Nanobody recognition of an EthD domain-containing protein

A methionine on one of the target's helices marks this site: all three binding loops of the starting nanobody, CDR1, CDR2 and CDR3, meet it. The target is an EthD domain-containing protein from Pseudomonadota.

Target sequence: MIKVVTLLFKKPGLSKDEFRDYYENHHCQLGEKYLAPHALRYVRRYPILAGDGADDPEFDVMMEVWFENYHAMESAMGEMTTETAQAELSEDEEKLFDRDRTQSFIVDECESDLDVAEAQRDQEEL

Starting binder: QLQLVESGGGLVQPGGSLRLSCEASGFTYPFDYMAWYRQAPGKQRELVAFIFSGGVTRYADSVKGRFTISRDNAKNTVYLQMNSLRPEDTAIYYCAKGTFIGFGRRDIYWGKGTPVTVSS

Here is the predicted structure of the unmutated complex.
Amino acid sequence: MIKVVTLLFKKPGLSKDEFRDYYENHHCQLGEKYLAPHALRYVRRYPILAGDGADDPEFDVMMEVWFENYHAMESAMGEMTTETAQAELSEDEEKLFDRDRTQSFIVDECESDLDVAEAQRDQEEL
Amino acid sequence: QLQLVESGGGLVQPGGSLRLSCEASGFTYPFDYMAWYRQAPGKQRELVAFIFSGGVTRYADSVKGRFTISRDNAKNTVYLQMNSLRPEDTAIYYCAKGTFIGFGRRDIYWGKGTPVTVSS
Repeated sequence: MIKVVTLLFKKPGLSKDEFRDYYENHHCQLGEKYLAPHALRYVRRYPILAGDGADDPEFDVMMEVWFENYHAMESAMGEMTTETAQAELSEDEEKLFDRDRTQSFIVDECESDLDVAEAQRDQEEL
Repeated sequence: QLQLVESGGGLVQPGGSLRLSCEASGFTYPFDYMAWYRQAPGKQRELVAFIFSGGVTRYADSVKGRFTISRDNAKNTVYLQMNSLRPEDTAIYYCAKGTFIGFGRRDIYWGKGTPVTVSS
């Protein structure tokens, strides 16, 4: 499983509502077009900060795409390499994102086994 | 500083073959790709072939079945085998290294180019 994470920042001058409305009603459809044959999951996560709520988060949305393997990921990216695809994607991104701040990465995911941890806790109580 | 150095260009007869090479540093993990572009006199630069670090390739329709892109990760080198060459393949061929950032942004570094001429 390959999980690609992209941190995205709204273009200056957009409100949060304008940004989310455009992304969810227009821009995500463009992503779906190129990802649908290859990706297992395509998710936008809008942070809601804990605490006083006066501060803005460090990024405006975390976009996640899951692929079965590197081949699937590279196949999706390969479809985006055409001149037509790049023009379409980059033009729409310019309306929505502060593109100089975009960060993309793959995560090395470590997961706890909570069933094992719960079982050990029950054993210790005996 | 990243540098891309192309070699293997030259003059060849129609139906002939050439093999282009491009040596590049920093061919790293995901999102990186190597590509060949070409530019004929009076025309815009066009994509010829892509290869990703994991080996996925793509070709322009005009070269499918005649050209093959490949790579040697140990040498940080990408190759373009050009077979059944035609006069319309005459161009300056450029090696490129790119990295995707999101979907519609790419950071691309260009080589200086190597000329290929196909004529009788």

Every structure and effect on binding described here is computed, not measured. Numbering runs sequentially along each chain and follows no antibody scheme. Each swap alters the binder and is judged against the running best, initially the starting design.

1. The swap p.Phe100Tyr adds a hydroxyl to a CDR3 ring that rests on the target's Met77 and Thr81. Under this swap, the predicted interface becomes neither stronger nor weaker, and Phe100 stays. Tyrosine keeps those contacts and hydrogen-bonds to Thr81, which may merely repay the cost of taking the hydroxyl out of water.

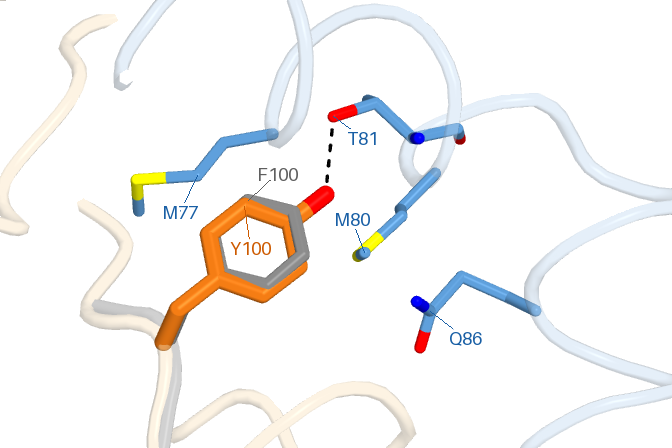
The swap p.Phe100Tyr, old side chain gray and new orange, with target Met77, Met80, Thr81 and Gln86 in blue. In every panel, a dashed line is a polar contact in that particular model; the text goes by what most predictions agree on, which may be fewer bonds.

2. In CDR3, p.Gly102Glu replaces a glycine whose backbone hydrogen-bonds to target Ser104. In this variant, modelled recognition is far poorer, and the swap is dropped. Glutamate reaches target Leu8, Met63 and Phe97 and bonds to Tyr23, His27 and Tyr42, but the Ser104 bond disappears. Burying a negative charge near the target's Glu93 probably compounds that loss.

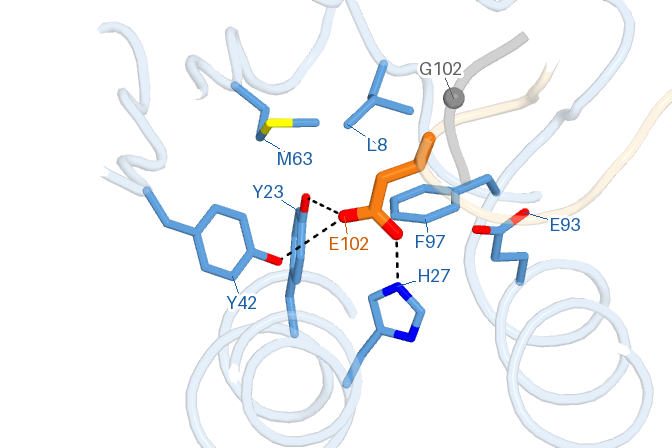
The swap p.Gly102Glu among target Tyr23, His27, Tyr42 and Glu93.

3. This trial pairs p.Phe52Tyr, at a CDR2 ring lying against target Glu74, Met77 and Gly78, with p.Arg106His, at a CDR3 arginine bonded to target Gln86. Should both be made, recognition is expected to deteriorate sharply, so neither is kept. The variant cannot be placed reliably on the target, leaving no contacts to explain the loss or assign it to either swap.

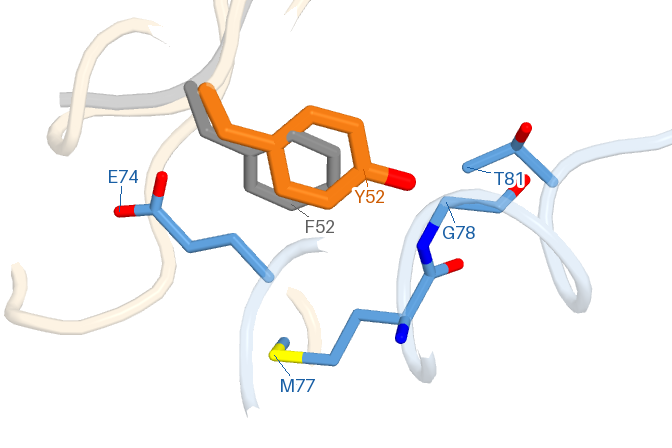
The swap p.Phe52Tyr, laid onto the earlier design's pose, beside target Glu74, Met77 and Gly78.

4. In CDR1, p.Phe31Leu shrinks a side chain touching the target's Met73 and Met77 and its strand residues Val4, Ser104, Phe105 and Ile106. Should the binder carry it, predicted affinity rises, and the variant becomes the running best. Leucine gives up Val4 and Met77 but holds the rest. A smaller, branched group may settle more easily between helix and sheet.

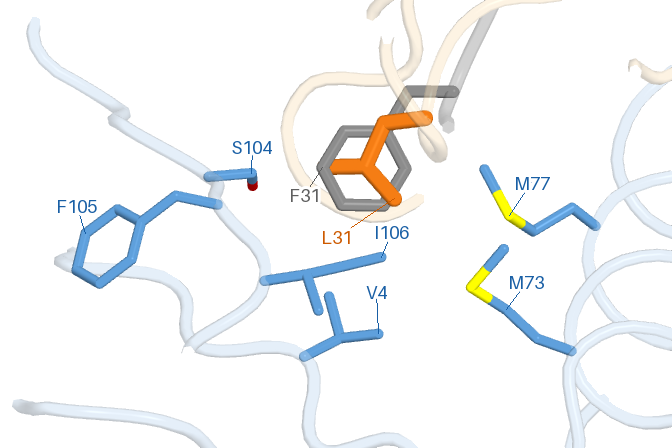
The swap p.Phe31Leu with target Val4, Met73, Phe105 and Ile106.

5. With p.Gly102Tyr, a ring is added where the binder's backbone bonds to target Ser104. The computed interface becomes weaker, and glycine stays. Tyrosine preserves that bond and adds others to target Tyr23 and His27, yet the binder's Gly104 loses its bond to target Glu93. The bulk seems to shift the neighboring loop.

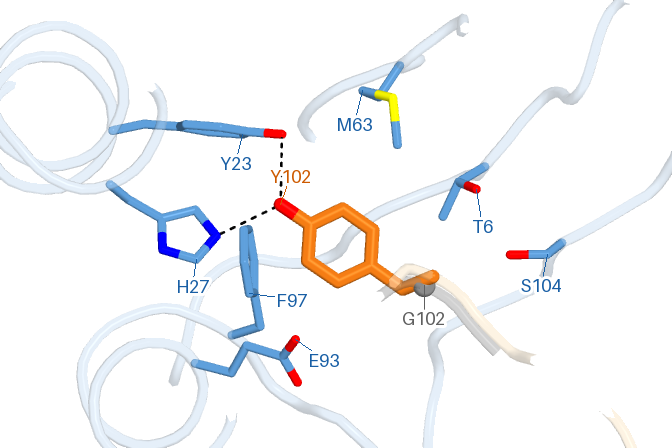
The swap p.Gly102Tyr with target Tyr23, His27, Glu93 and Ser104.

6. The swap p.Phe103Leu trims a CDR3 residue lodged among target Gly31, Leu35, Tyr42, Met63, Val65, Met80 and Leu89. In this variant, predicted recognition is better, and the swap joins the running best. Leucine retains Leu35, Met63, Met80 and Leu89, along with a backbone bond to target Gln86. This largely aliphatic pocket probably accommodates it with less strain than a rigid ring.

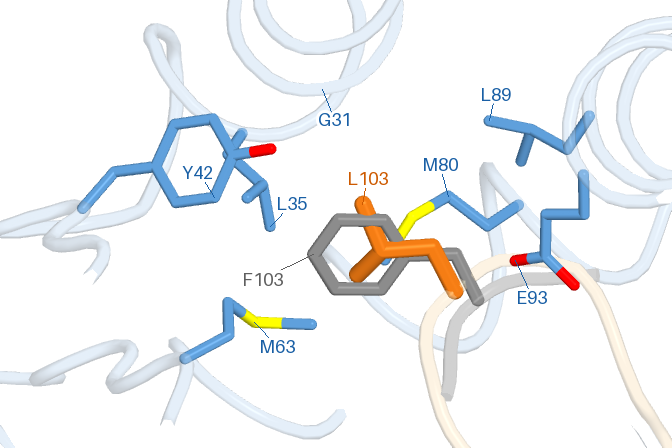
The swap p.Phe103Leu among target Leu35, Met63, Met80 and Leu89.

7. With p.Phe100Leu, the binder loses a ring that now rests only on target Met77. Should the swap be made, recognition is expected to continue essentially unaltered, and the running best stands. Leucine touches target Met77 and Met80, suggesting that nonpolar contact here need not be aromatic.

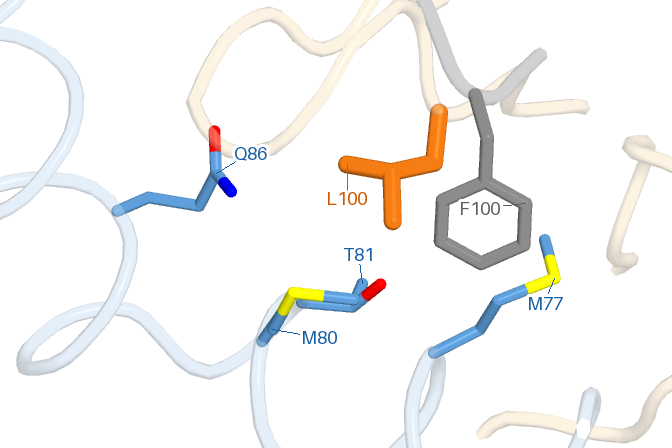
The swap p.Phe100Leu beside target Met77, Met80 and Thr81.

8. In CDR3, p.Gly104Ala adds a methyl group where the backbone hydrogen-bonds to target Glu93 and Arg99. Should the binder carry it, computed affinity falls, so glycine is retained. Alanine loses those bonds and only grazes target Gln86, Glu93 and Arg99. Even a methyl may deny the backbone the shape or close approach it needs.

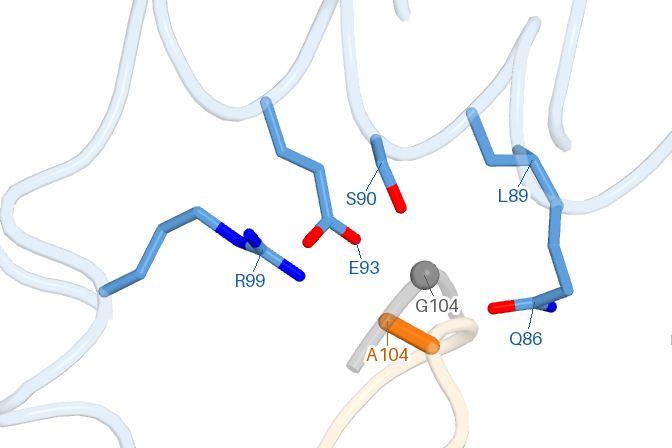
The swap p.Gly104Ala near target Gln86, Glu93 and Arg99.

9. This trial combines p.Ile101His and p.Arg105Pro in CDR3, where isoleucine touches target Thr102 and arginine bonds to the backbone of target Arg99. Under these swaps, the modelled interface becomes much weaker, and both are dropped. Histidine meets target Gln103 and bonds to the Ser104 backbone, while proline lies against Gln86. The Arg99 bond vanishes and the binder's Leu103 leaves target Leu35, so the loop may be distorted, though either swap could be responsible.

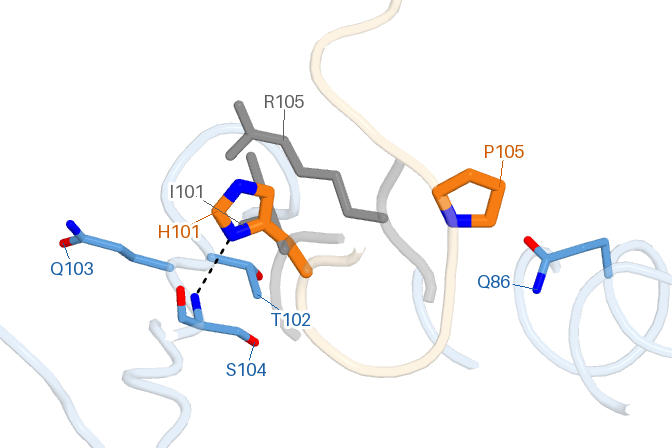
The swaps p.Ile101His and p.Arg105Pro, with the old binder laid onto the new pose, near target Gln86, Thr102, Gln103 and Ser104.

10. The swap p.Leu103Tyr alters the residue held by target Leu35, Met63, Met80 and Leu89. In this variant, predicted recognition is far poorer, and leucine stays. Tyrosine keeps those neighbors, reaches target Gly31 and hydrogen-bonds to Tyr42. That bond apparently cannot offset crowding a ring and a polar hydroxyl into a greasy pocket.

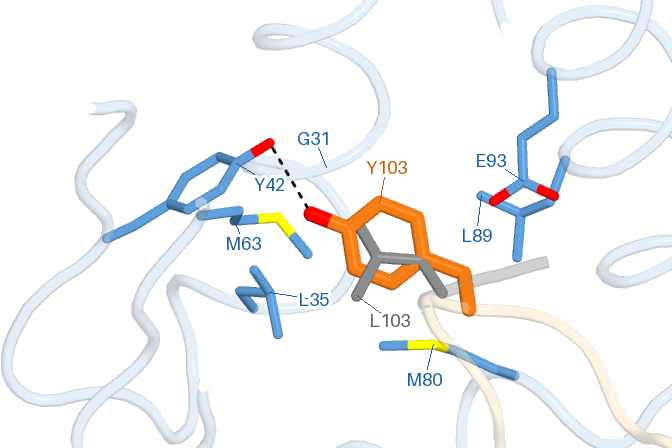
The swap p.Leu103Tyr among target Gly31, Leu35, Tyr42 and Met63.

11. With p.Leu31Phe, the starting residue replaces a leucine now touching target Val4, Ser104, Phe105 and Ile106. Should this be done, recognition is predicted to deteriorate, so Leu31 remains. The ring keeps these partners and adds target Met77. As in trial 4, fit seems to matter more than the extent of contact.

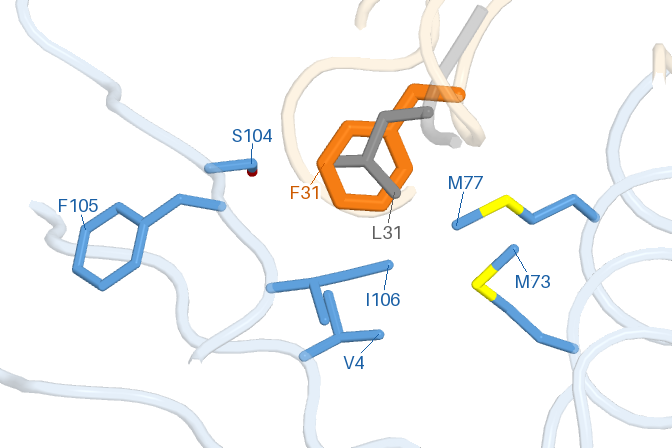
The swap p.Leu31Phe with target Val4, Met77, Phe105 and Ile106.

12. The swaps p.Arg58Asn and p.Arg105Gln neutralize a CDR2 arginine lying on target Gly78 and Glu79 and the CDR3 arginine bonded to the target's Arg99 backbone. Should the binder carry both, expected affinity falls steeply, and neither is kept. Asparagine bonds to the Gly78 backbone, while glutamine trades Arg99 for target Gln86. Lost reach or lost positive charge near an acidic surface could be the cause, but the swaps' shares cannot be separated.

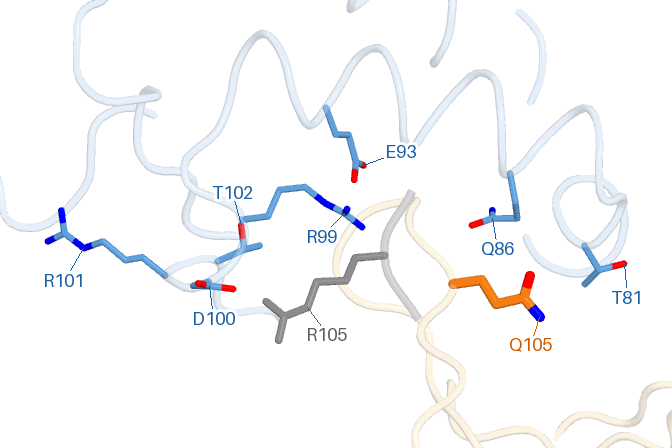
The swap p.Arg105Gln near target Gln86, Arg99 and Asp100.

13. This trial joins p.Val56Tyr, at a CDR2 valine touching target His71 and Glu74, with p.Phe100Ile, beside target Met77. Under these swaps, the predicted interface becomes stronger, and both enter the running best. Tyrosine keeps a backbone bond to Glu74 and spreads along the target's helix to Ser75 and Gly78. Isoleucine holds Met77, and the binder's framework Leu47 gains contact with target Glu83. Better coverage of the helix may help, although neither swap is tested alone.

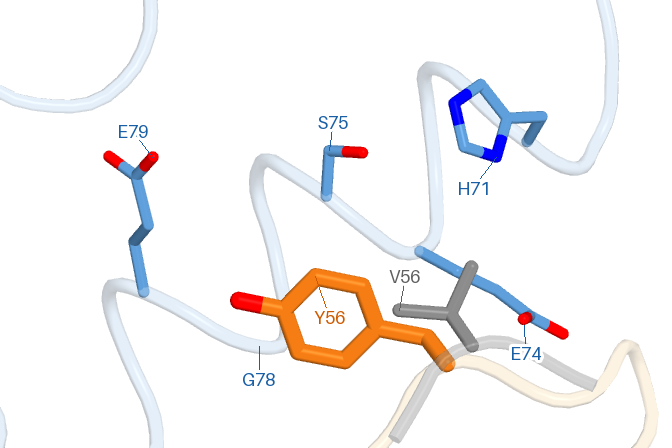
The swap p.Val56Tyr beside target His71, Glu74, Ser75 and Gly78.

14. The swap p.Gly104Ile places a branched side chain where the binder's backbone bonds to target Glu93 and Arg99. In this variant, computed recognition is far poorer, and glycine stays. Isoleucine presses against target Leu89, Ser90 and Glu93, but the backbone bonds vanish, as with alanine. Side-chain contact appears a poor substitute for them.

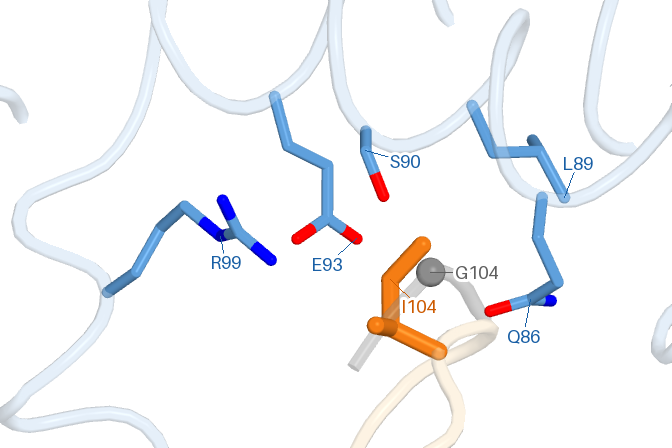
The swap p.Gly104Ile near target Leu89, Ser90, Glu93 and Arg99.

15. The swaps p.Arg105Tyr and p.Arg106Leu replace adjacent arginines, the first bonded to the target's backbone at Arg99 and Asp100, the second bonded to its Thr81 and touching Gln86. Should both be made, modelled recognition deteriorates greatly, and the running best stands. Tyrosine leans on Arg99 and leucine on Gln86, without the arginines' hydrogen bonds. Losing those bonds and charges is a plausible cause, though neither position can be singled out.

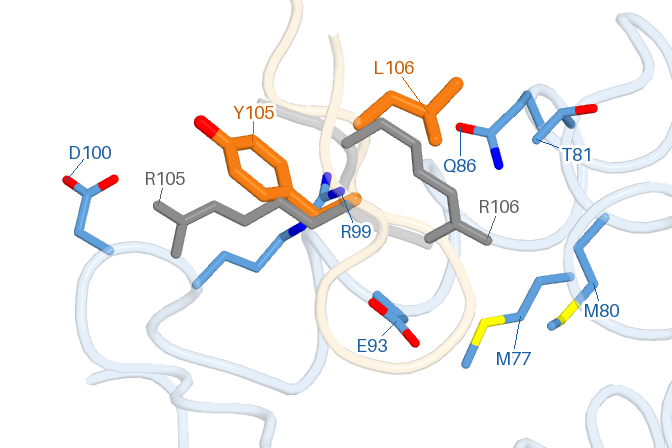
The swaps p.Arg105Tyr and p.Arg106Leu with target Thr81, Gln86, Arg99 and Asp100.

The best design overall comes from trial 13. It carries p.Phe31Leu, p.Val56Tyr, p.Phe100Ile and p.Phe103Leu, and is predicted to bind far better than the start, with a confidently modelled interface.

Final binder: QLQLVESGGGLVQPGGSLRLSCEASGFTYPLDYMAWYRQAPGKQRELVAFIFSGGYTRYADSVKGRFTISRDNAKNTVYLQMNSLRPEDTAIYYCAKGTIIGLGRRDIYWGKGTPVTVSS

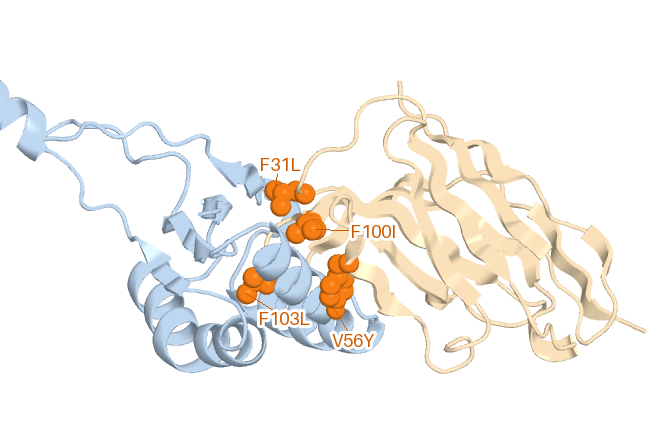
The whole final complex, target pale blue and binder pale orange, with side chains that differ from the start as orange spheres.

The predictions favor a binder that meets this target's nonpolar surfaces with side chains of moderate size. Leucine is preferred to the rings tried at binder position 103, in the pocket of target Leu35, Met63, Met80 and Leu89, and at position 31, against the target's strands. Position 100 is more tolerant, covering target Met77 with either an aromatic or an aliphatic group. In CDR2, Phe52 and Tyr56 lie along the same target helix, with Tyr56 supported only in combination with Ile100.

On either side of the binder's Leu103, the predictions favor glycine, whose backbone bonds to target Ser104 from position 102 and to Glu93 and Arg99 from position 104. They also favor keeping the binder's arginines, especially at 105 and 106, although that evidence comes entirely from paired swaps. What they discourage is a side chain at either glycine, a buried acid near target Glu93, and an aromatic ring in the pocket, even when the change brings new contacts or hydrogen bonds.